Target, a four helix bundle protein from Bacteroidota: MRDYKKLEVWNMAVDLSVEVYQATSVFPKSELYGITSQIQRAVISIPSNISEGVGRETEKQFSQYLHFAYGFACELETQLIIANRLEHLSDDSFNSITEKLIHLQKKIFNLNKLLNKQS

Starting design, a 94-residue minibinder: MKLTREEAKAYLRMNFRSDPPGLTPGQRRFFSDVVRNLDSMSDAQLEDLFELLKSASARIVEAEERGDQEAVDRAHAELRAAYEEILRSGGRSQ

This is the structural model for those sequences.
């Protein structure tokens, strides 16, 4: 049984989730059920799908959940771009968070690529 | 508006697909209708809807925080009426 808490990608995703929740906490109240909630849902879905995939019985199933996690990471990137364009997210915060998000996207993609080479 | 057309549609889609507390089935159907219409709206209509949503969201959140369901329902009704005017007028604000 694999311990997802020891996976680098899961830990990176959890750390990113905390940072994103902190950054969005200062968004205008009017966004509470709009872009704030959407960003927060997308970012938490990344580690959630990684851990769910680890709990599955096969590497093919794990690979599918890594694909889902990658999809949420891409959705989050779009949402962060919009939040920055709306000036809810400063350029400094946007650059810092997106650098970490892109790094995470690459690690998820590479892990999934390695899993698929075993098929 | 600082957003491109596609960014504005993505923002509006996010908001009208959201599930805020206390959304009635009628309000949910209205949100779905807005999402379905986004691709057919002109740039002027999208701009008006963007500004309308900002104003309406602030009122809805404030009313929900104080537990005033009548104010929530009224803000949603005003949002729907203003949206229908945007569609009818072709996006001529005010």

The site spans two stretches of the target, Lys29 to Arg41 and Gln79 to Glu87, where nonpolar Ile35, Ile82 and Leu86 lie among charged and polar residues. The binder meets it with helix 1, helix 3 and neighbouring loops. All structures and binding outcomes here come from computation, not experiment. Each variant is built on the best design so far, called the template.

## Variant 1

Binder Glu7 to Ser replaces a helix 1 residue that lies against target Arg85 and forms a salt bridge with it. The predicted effect on binding is a large reduction. The variant cannot be placed reliably on the target. Serine is probably too short to reach Arg85, and it has no charge to pair with it.

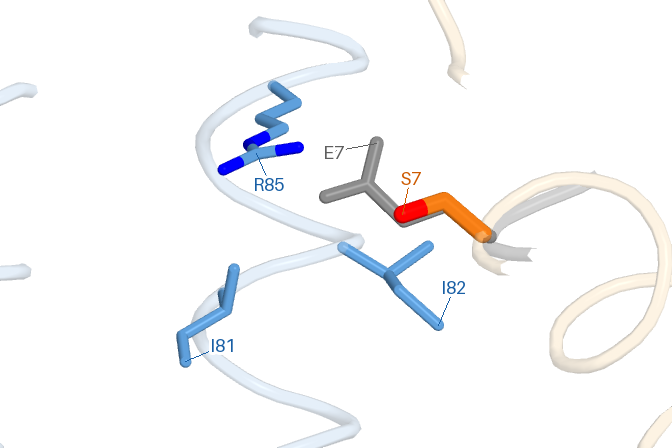
Glu7 to Ser near target Ile81, Ile82 and Arg85, with the old side chain gray, the new one orange and target residues blue. Each close-up shows one of several predicted models, with close polar atoms joined by dashes; the text follows the consensus of the predictions, so the two can differ.

## Variant 2

Binder Val61, in helix 3, nestles against target Lys29, Leu32 and Tyr33. Think of Val61 to Gln as a predicted downgrade to binding. No dependable complex emerges, but a polar amide plausibly suits this largely nonpolar contact poorly.

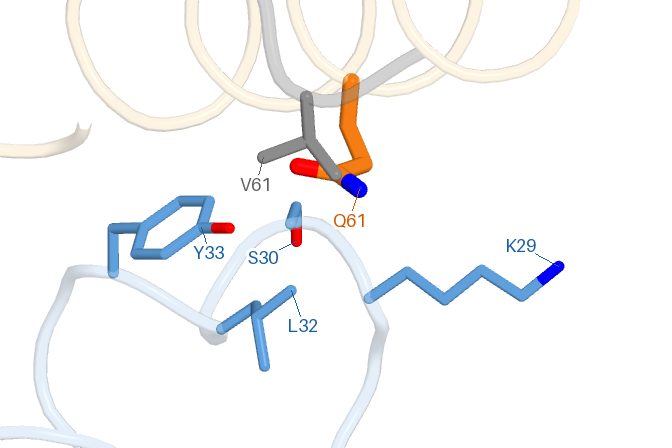
Val61 to Gln beside target Lys29, Leu32 and Tyr33.

## Variant 3

Binder Val61 to Leu offers a larger nonpolar side chain to the same target residues. In terms of modelled binding, it is a step backward, and its placement is uncertain. Since glutamine and leucine both fall short, valine's compact shape may matter as well as its hydrophobicity.

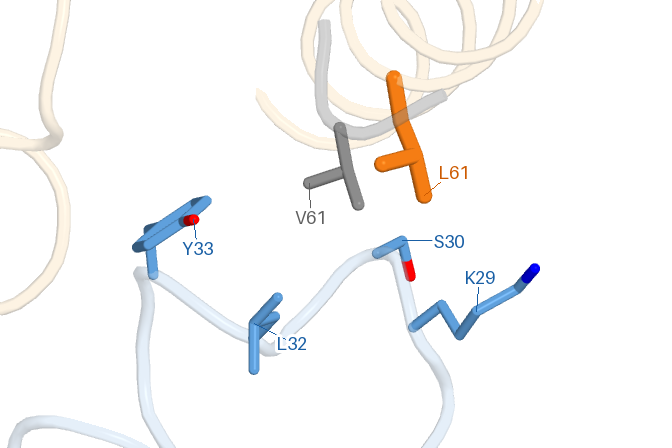
Val61 to Leu beside target Lys29, Leu32 and Tyr33.

## Variant 4

The binder is altered by Tyr11 to Leu and Met14 to Gln, both in helix 1. Tyr11 hydrogen-bonds to target Glu31 and covers Ile35, Ile82 and Leu86, while Met14 touches target Ile35, Gln38 and Gln79. The predicted grip is greatly loosened, with no trustworthy bound structure. Losing the hydrogen-bond donor and some nonpolar surface is a likely cause, though the substitutions cannot be judged separately.

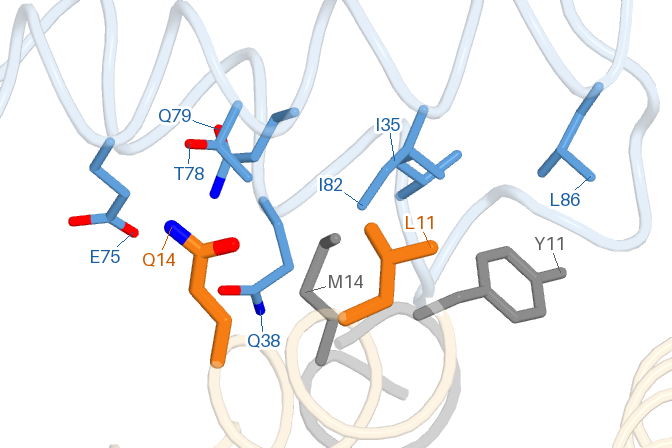
Tyr11 to Leu and Met14 to Gln, laid onto the template's pose near target Ile35, Gln38, Gln79, Ile82 and Leu86.

## Variant 5

Binder Ser57, in helix 3, rests against target Ser30. Should the binder carry Ser57 to Tyr, its affinity is expected to fall. The new contacts are unresolved, but the ring may be too bulky for this spot.

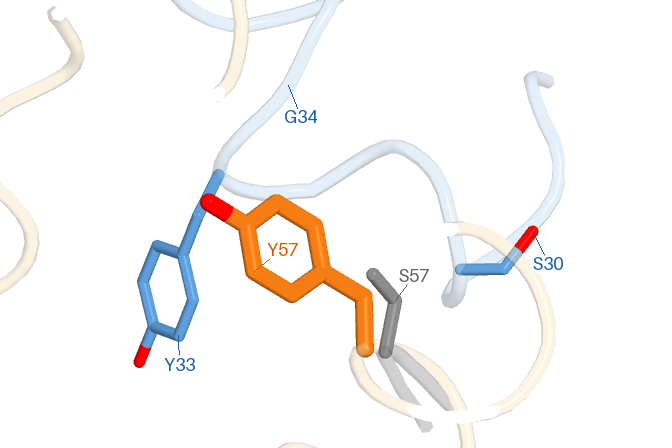
Ser57 to Tyr near target Ser30, Tyr33 and Gly34.

## Variant 6

Binder Asn15 to Phe in helix 1 accompanies Lys54 to Ser in helix 3. Asn15 only grazes target Glu31, Gly34 and Ile35, as Lys54 does target Ser30. Computed binding strength seems lower than for the template, which is still the starting design. Without a reliable complex, the contacts do not explain the loss.

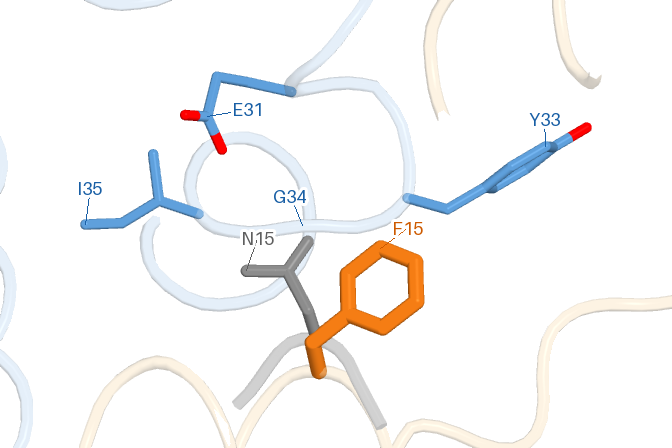
Asn15 to Phe near target Glu31, Gly34 and Ile35.

## Variant 7

Binder Pro20 to Arg changes a loop residue that leans on target Tyr33. The predicted effect on binding is an improvement, and this variant becomes the template. Arg20 keeps that contact. Binder Ser18 loses its hydrogen bond to the target Tyr33 backbone, while binder Arg17 gains one to target Gln38, despite approaching the like-charged target Arg41. Removing proline may let the loop settle more favorably.

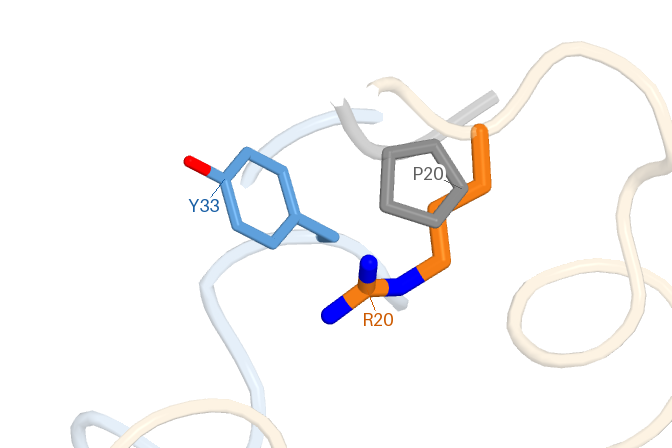
Pro20 to Arg beside target Tyr33.

## Variant 8

Binder Tyr11 bonds to target Glu31 and covers Ile35, Ile82 and Leu86. Think of Tyr11 to Trp as neutral for predicted binding, so the template stands. Tryptophan keeps the hydrogen bond and most of the packing but misses target Ile35, which may offset any benefit of a larger ring.

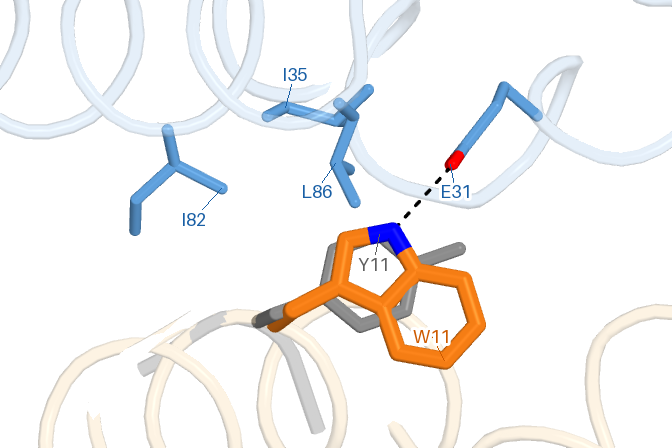
Tyr11 to Trp among target Glu31, Ile35, Ile82 and Leu86.

## Variant 9

Binder Arg17 to Pro and Arg20 to Gln replace the loop residues that engage target Gln38 and Tyr33, respectively. In terms of computed binding, the pair is a step backward. Neither new residue holds a lasting contact, and target Tyr33 loses binder Pro21 while gaining binder Val61 and Glu64. The loop seems to disengage, perhaps because proline restricts its backbone.

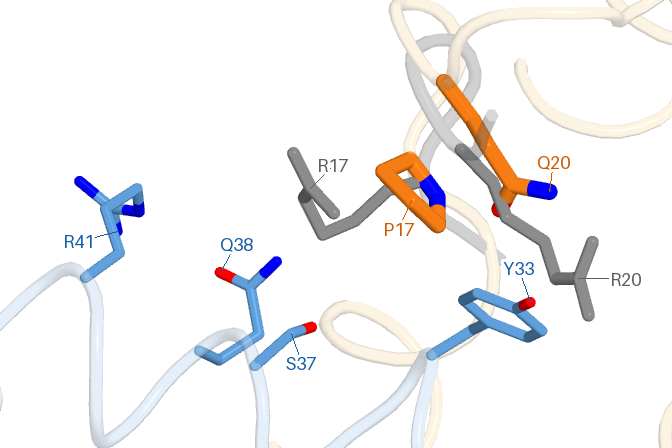
Arg17 to Pro and Arg20 to Gln near target Tyr33, Gln38 and Arg41.

## Variant 10

The binder is altered by Asn15 to His, where it skims target Glu31, Gly34 and Ile35, and Ser57 to Pro, where it meets target Ser30. Its modelled grip is tightened, and both substitutions enter the template.

His15 hydrogen-bonds to target Glu31 and sits against Gly34. Pro57 stays on target Ser30, joined by binder Ala58, while binder Val61 engages target Leu32 and Tyr33 and binder Pro21 leaves that tyrosine. The new bond or a better-seated helix 3 could be responsible, as neither substitution is tested alone.

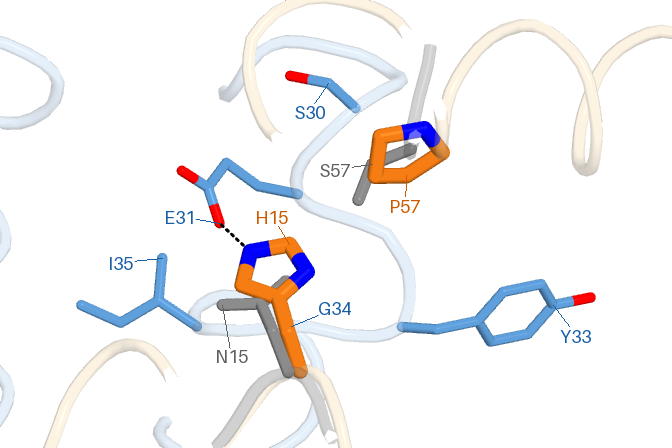
Asn15 to His and Ser57 to Pro near target Ser30, Glu31 and Gly34.

## Variant 11

Binder Arg20 lies against target Tyr33. Should the binder carry Arg20 to Gln alone, its affinity is predicted to hold steady, and the template keeps arginine. Glutamine only brushes the ring, so close packing here appears dispensable. This points to Pro17 as the liability in variant 9, although the template has since changed.

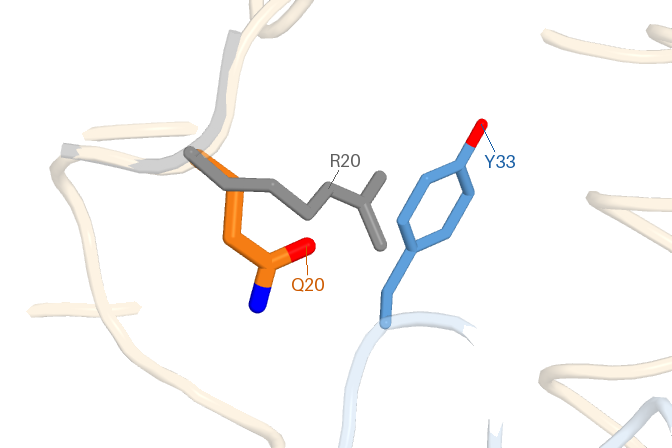
Arg20 to Gln beside target Tyr33.

## Variant 12

Binder Tyr11 to Trp returns, now alongside His15 and Pro57, with the tyrosine still touching target Glu31, Ile35, Ile82 and Leu86. Predicted binding strength seems higher than for the template, and Trp11 is carried forward. This time tryptophan retains target Ile35 along with the other contacts, and binder Lys54 gains a backbone hydrogen bond with target Ser30. The intervening substitutions probably seat the binder so that the larger ring fits.

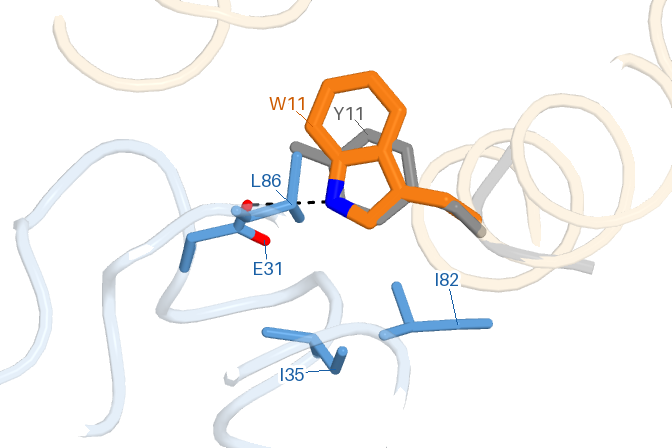
Tyr11 to Trp among target Glu31, Ile35, Ile82 and Leu86.

## Variant 13

Binder Arg17 to Ser shortens a side chain that bonds to target Gln38 near Arg41. The computed effect on binding is neutral, and the template is unchanged. Serine scarcely reaches target Gln38, and binder Lys54 and Glu64 lose their links to target Ser30 and Tyr33. Relief of charge repulsion may balance these losses.

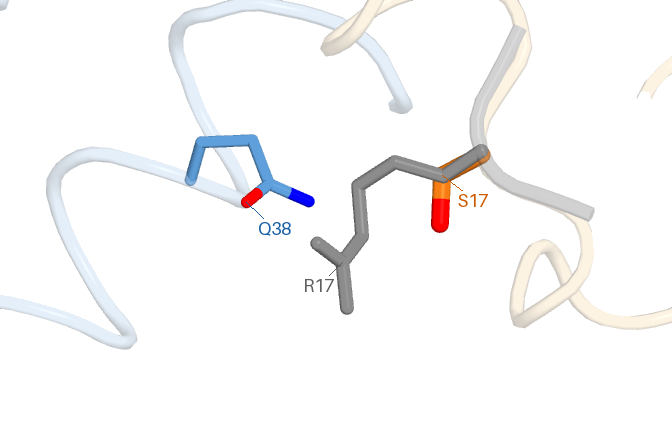
Arg17 to Ser beside target Gln38.

## Variant 14

Binder Arg17 bonds to target Gln38, while binder Glu62 in helix 3 only grazes target Lys29. Think of Arg17 to Gln with Glu62 to Arg as neutral for modelled binding; neither is kept. Gln17 touches target Gln38 without the hydrogen bond, and Arg62 remains peripheral. Again, losing a bond and losing a repulsion may cancel.

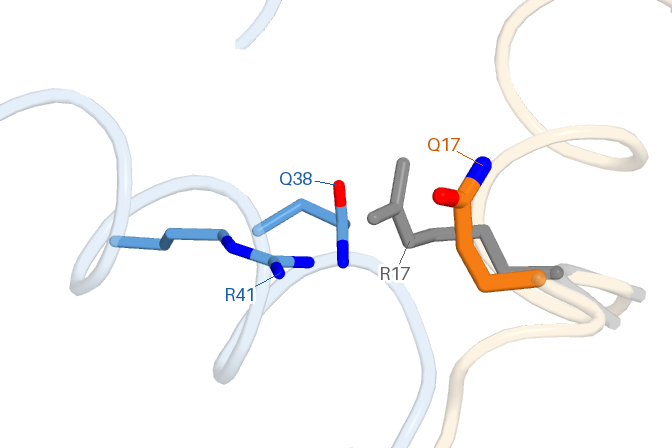
Arg17 to Gln near target Gln38 and Arg41.

## Variant 15

Binder Leu3 to Val and Arg20 to Phe change two loop residues. Leu3 covers target Ile82, Arg85 and Leu86, and Arg20 meets target Tyr33. In terms of predicted binding, this is a large step backward.

Val3 reaches only target Arg85. Phe20 stays on target Tyr33, which loses binder Glu64 but gains a backbone hydrogen bond from binder Arg17. Since position 20 tolerates glutamine, the lost nonpolar packing at position 3 is the likelier cause, though it is not isolated.

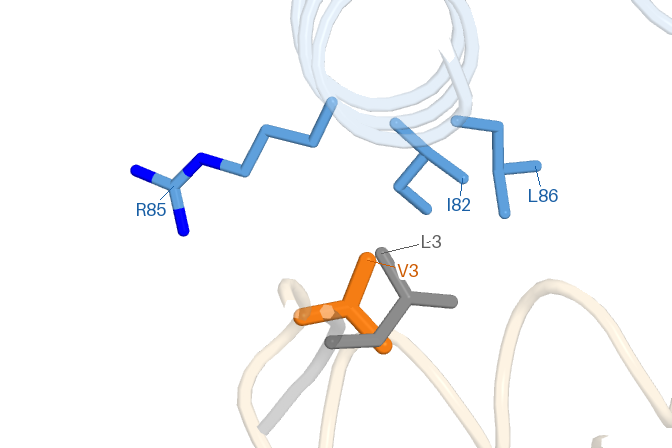
Leu3 to Val near target Ile82, Arg85 and Leu86.

## Variant 16

The binder is altered by Glu7 to Asp and Lys54 to Leu. Glu7 touches target Ile82 and pairs with Arg85, while Lys54 has a backbone hydrogen bond with target Ser30. The computed grip is sharply loosened, and no credible pose results. Aspartate keeps the charge but may lack the reach; Leu54 could also contribute.

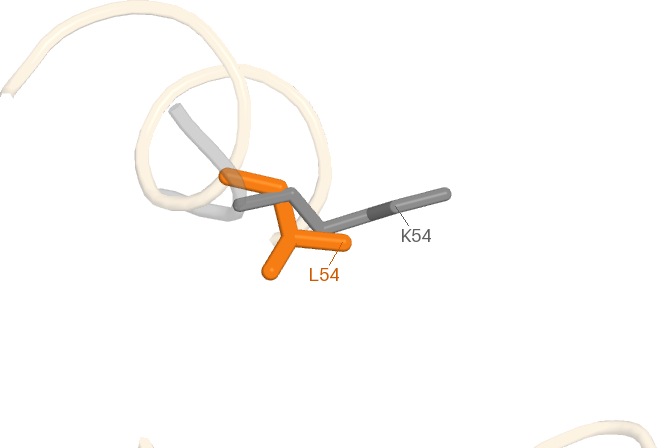
Lys54 to Leu, laid onto the template's pose, with no target residue close enough to draw.

## Variant 17

Binder His15 bonds to target Glu31, and binder Arg20 rests on target Tyr33. Should the binder carry His15 to Asn and Arg20 to Ala, its affinity is expected to fall steeply. Asn15 makes only glancing contacts and Ala20 none that persist. Binder Lys54 also loses its bond to target Ser30, and binder Glu64 its packing on target Tyr33. This fits an important role for His15, although alanine may share the blame.

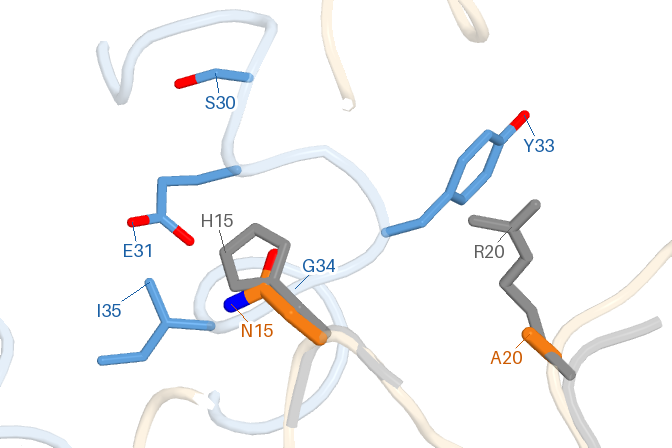
His15 to Asn and Arg20 to Ala near target Glu31, Tyr33 and Gly34.

## Variant 18

Binder Ala58 to Pro changes a helix 3 residue that abuts target Ser30. Modelled binding strength seems far lower than for the template. Pro58 keeps the contact and binder Pro21 regains target Tyr33, but binder Lys54 and Glu64 lose their hydrogen bonds and Val61 leaves target Leu32. A second proline directly after Pro57 probably distorts the helix.

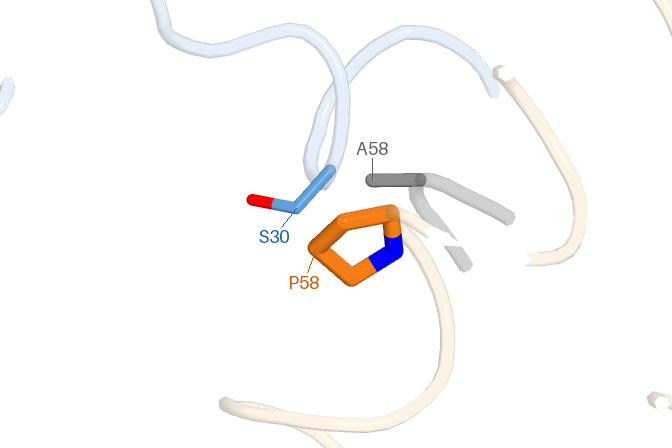
Ala58 to Pro beside target Ser30.

## Variant 19

Binder Glu7 to Asn puts a shorter, neutral amide at the contact with target Ile82 and Arg85. The predicted effect on binding is a large reduction, and the bound arrangement is uncertain. Serine, aspartate and asparagine together suggest that this position needs glutamate's reach, and probably its charge.

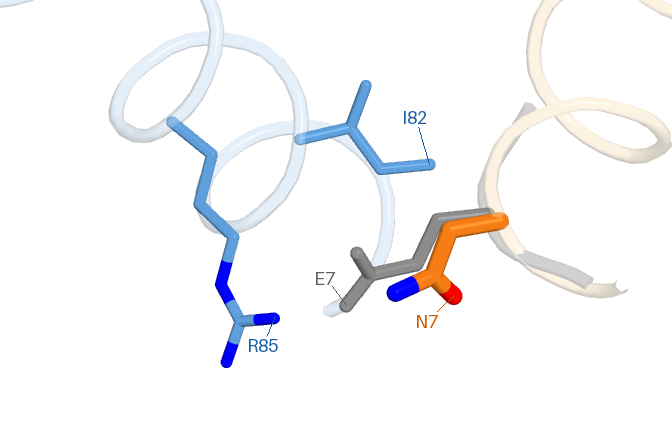
Glu7 to Asn, laid onto the template's pose near target Ile82 and Arg85.

## Final design

The best design overall is variant 12: MKLTREEAKAWLRMHFRSDRPGLTPGQRRFFSDVVRNLDSMSDAQLEDLFELLKSAPARIVEAEERGDQEAVDRAHAELRAAYEEILRSGGRSQ

It carries Tyr11 to Trp, Asn15 to His, Pro20 to Arg and Ser57 to Pro. Its interface is confidently modelled, and it is predicted to bind far better than the start.

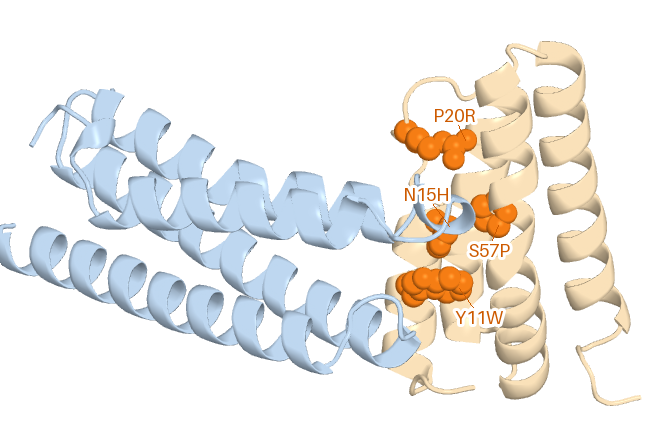
The final complex, with the target pale blue, the binder pale orange and side chains that differ from the start as orange spheres.

## What the target wants

The predictions favor broad nonpolar cover over target Ile35, Ile82 and Leu86, supplied by binder Leu3, Trp11, Met14 and Phe50. Around that patch, they favor glutamate at binder position 7 to reach target Arg85, and hydrogen-bonding rings at positions 11 and 15 for target Glu31. Tryptophan outperforms tyrosine only once His15 and Pro57 are present.

Along helix 3, they favor compact side chains, binder Pro57, Ala58 and Val61, against target Lys29 to Tyr33. Binder loop positions 17 and 20 accept some other polar residues. The changes to avoid are shortening Glu7, enlarging Val61, placing a bulky aromatic at 57 and putting proline at 20 or 58. Paired substitutions also argue, less directly, against proline at 17, smaller side chains at 3, 11 and 15, and a polar one at 14.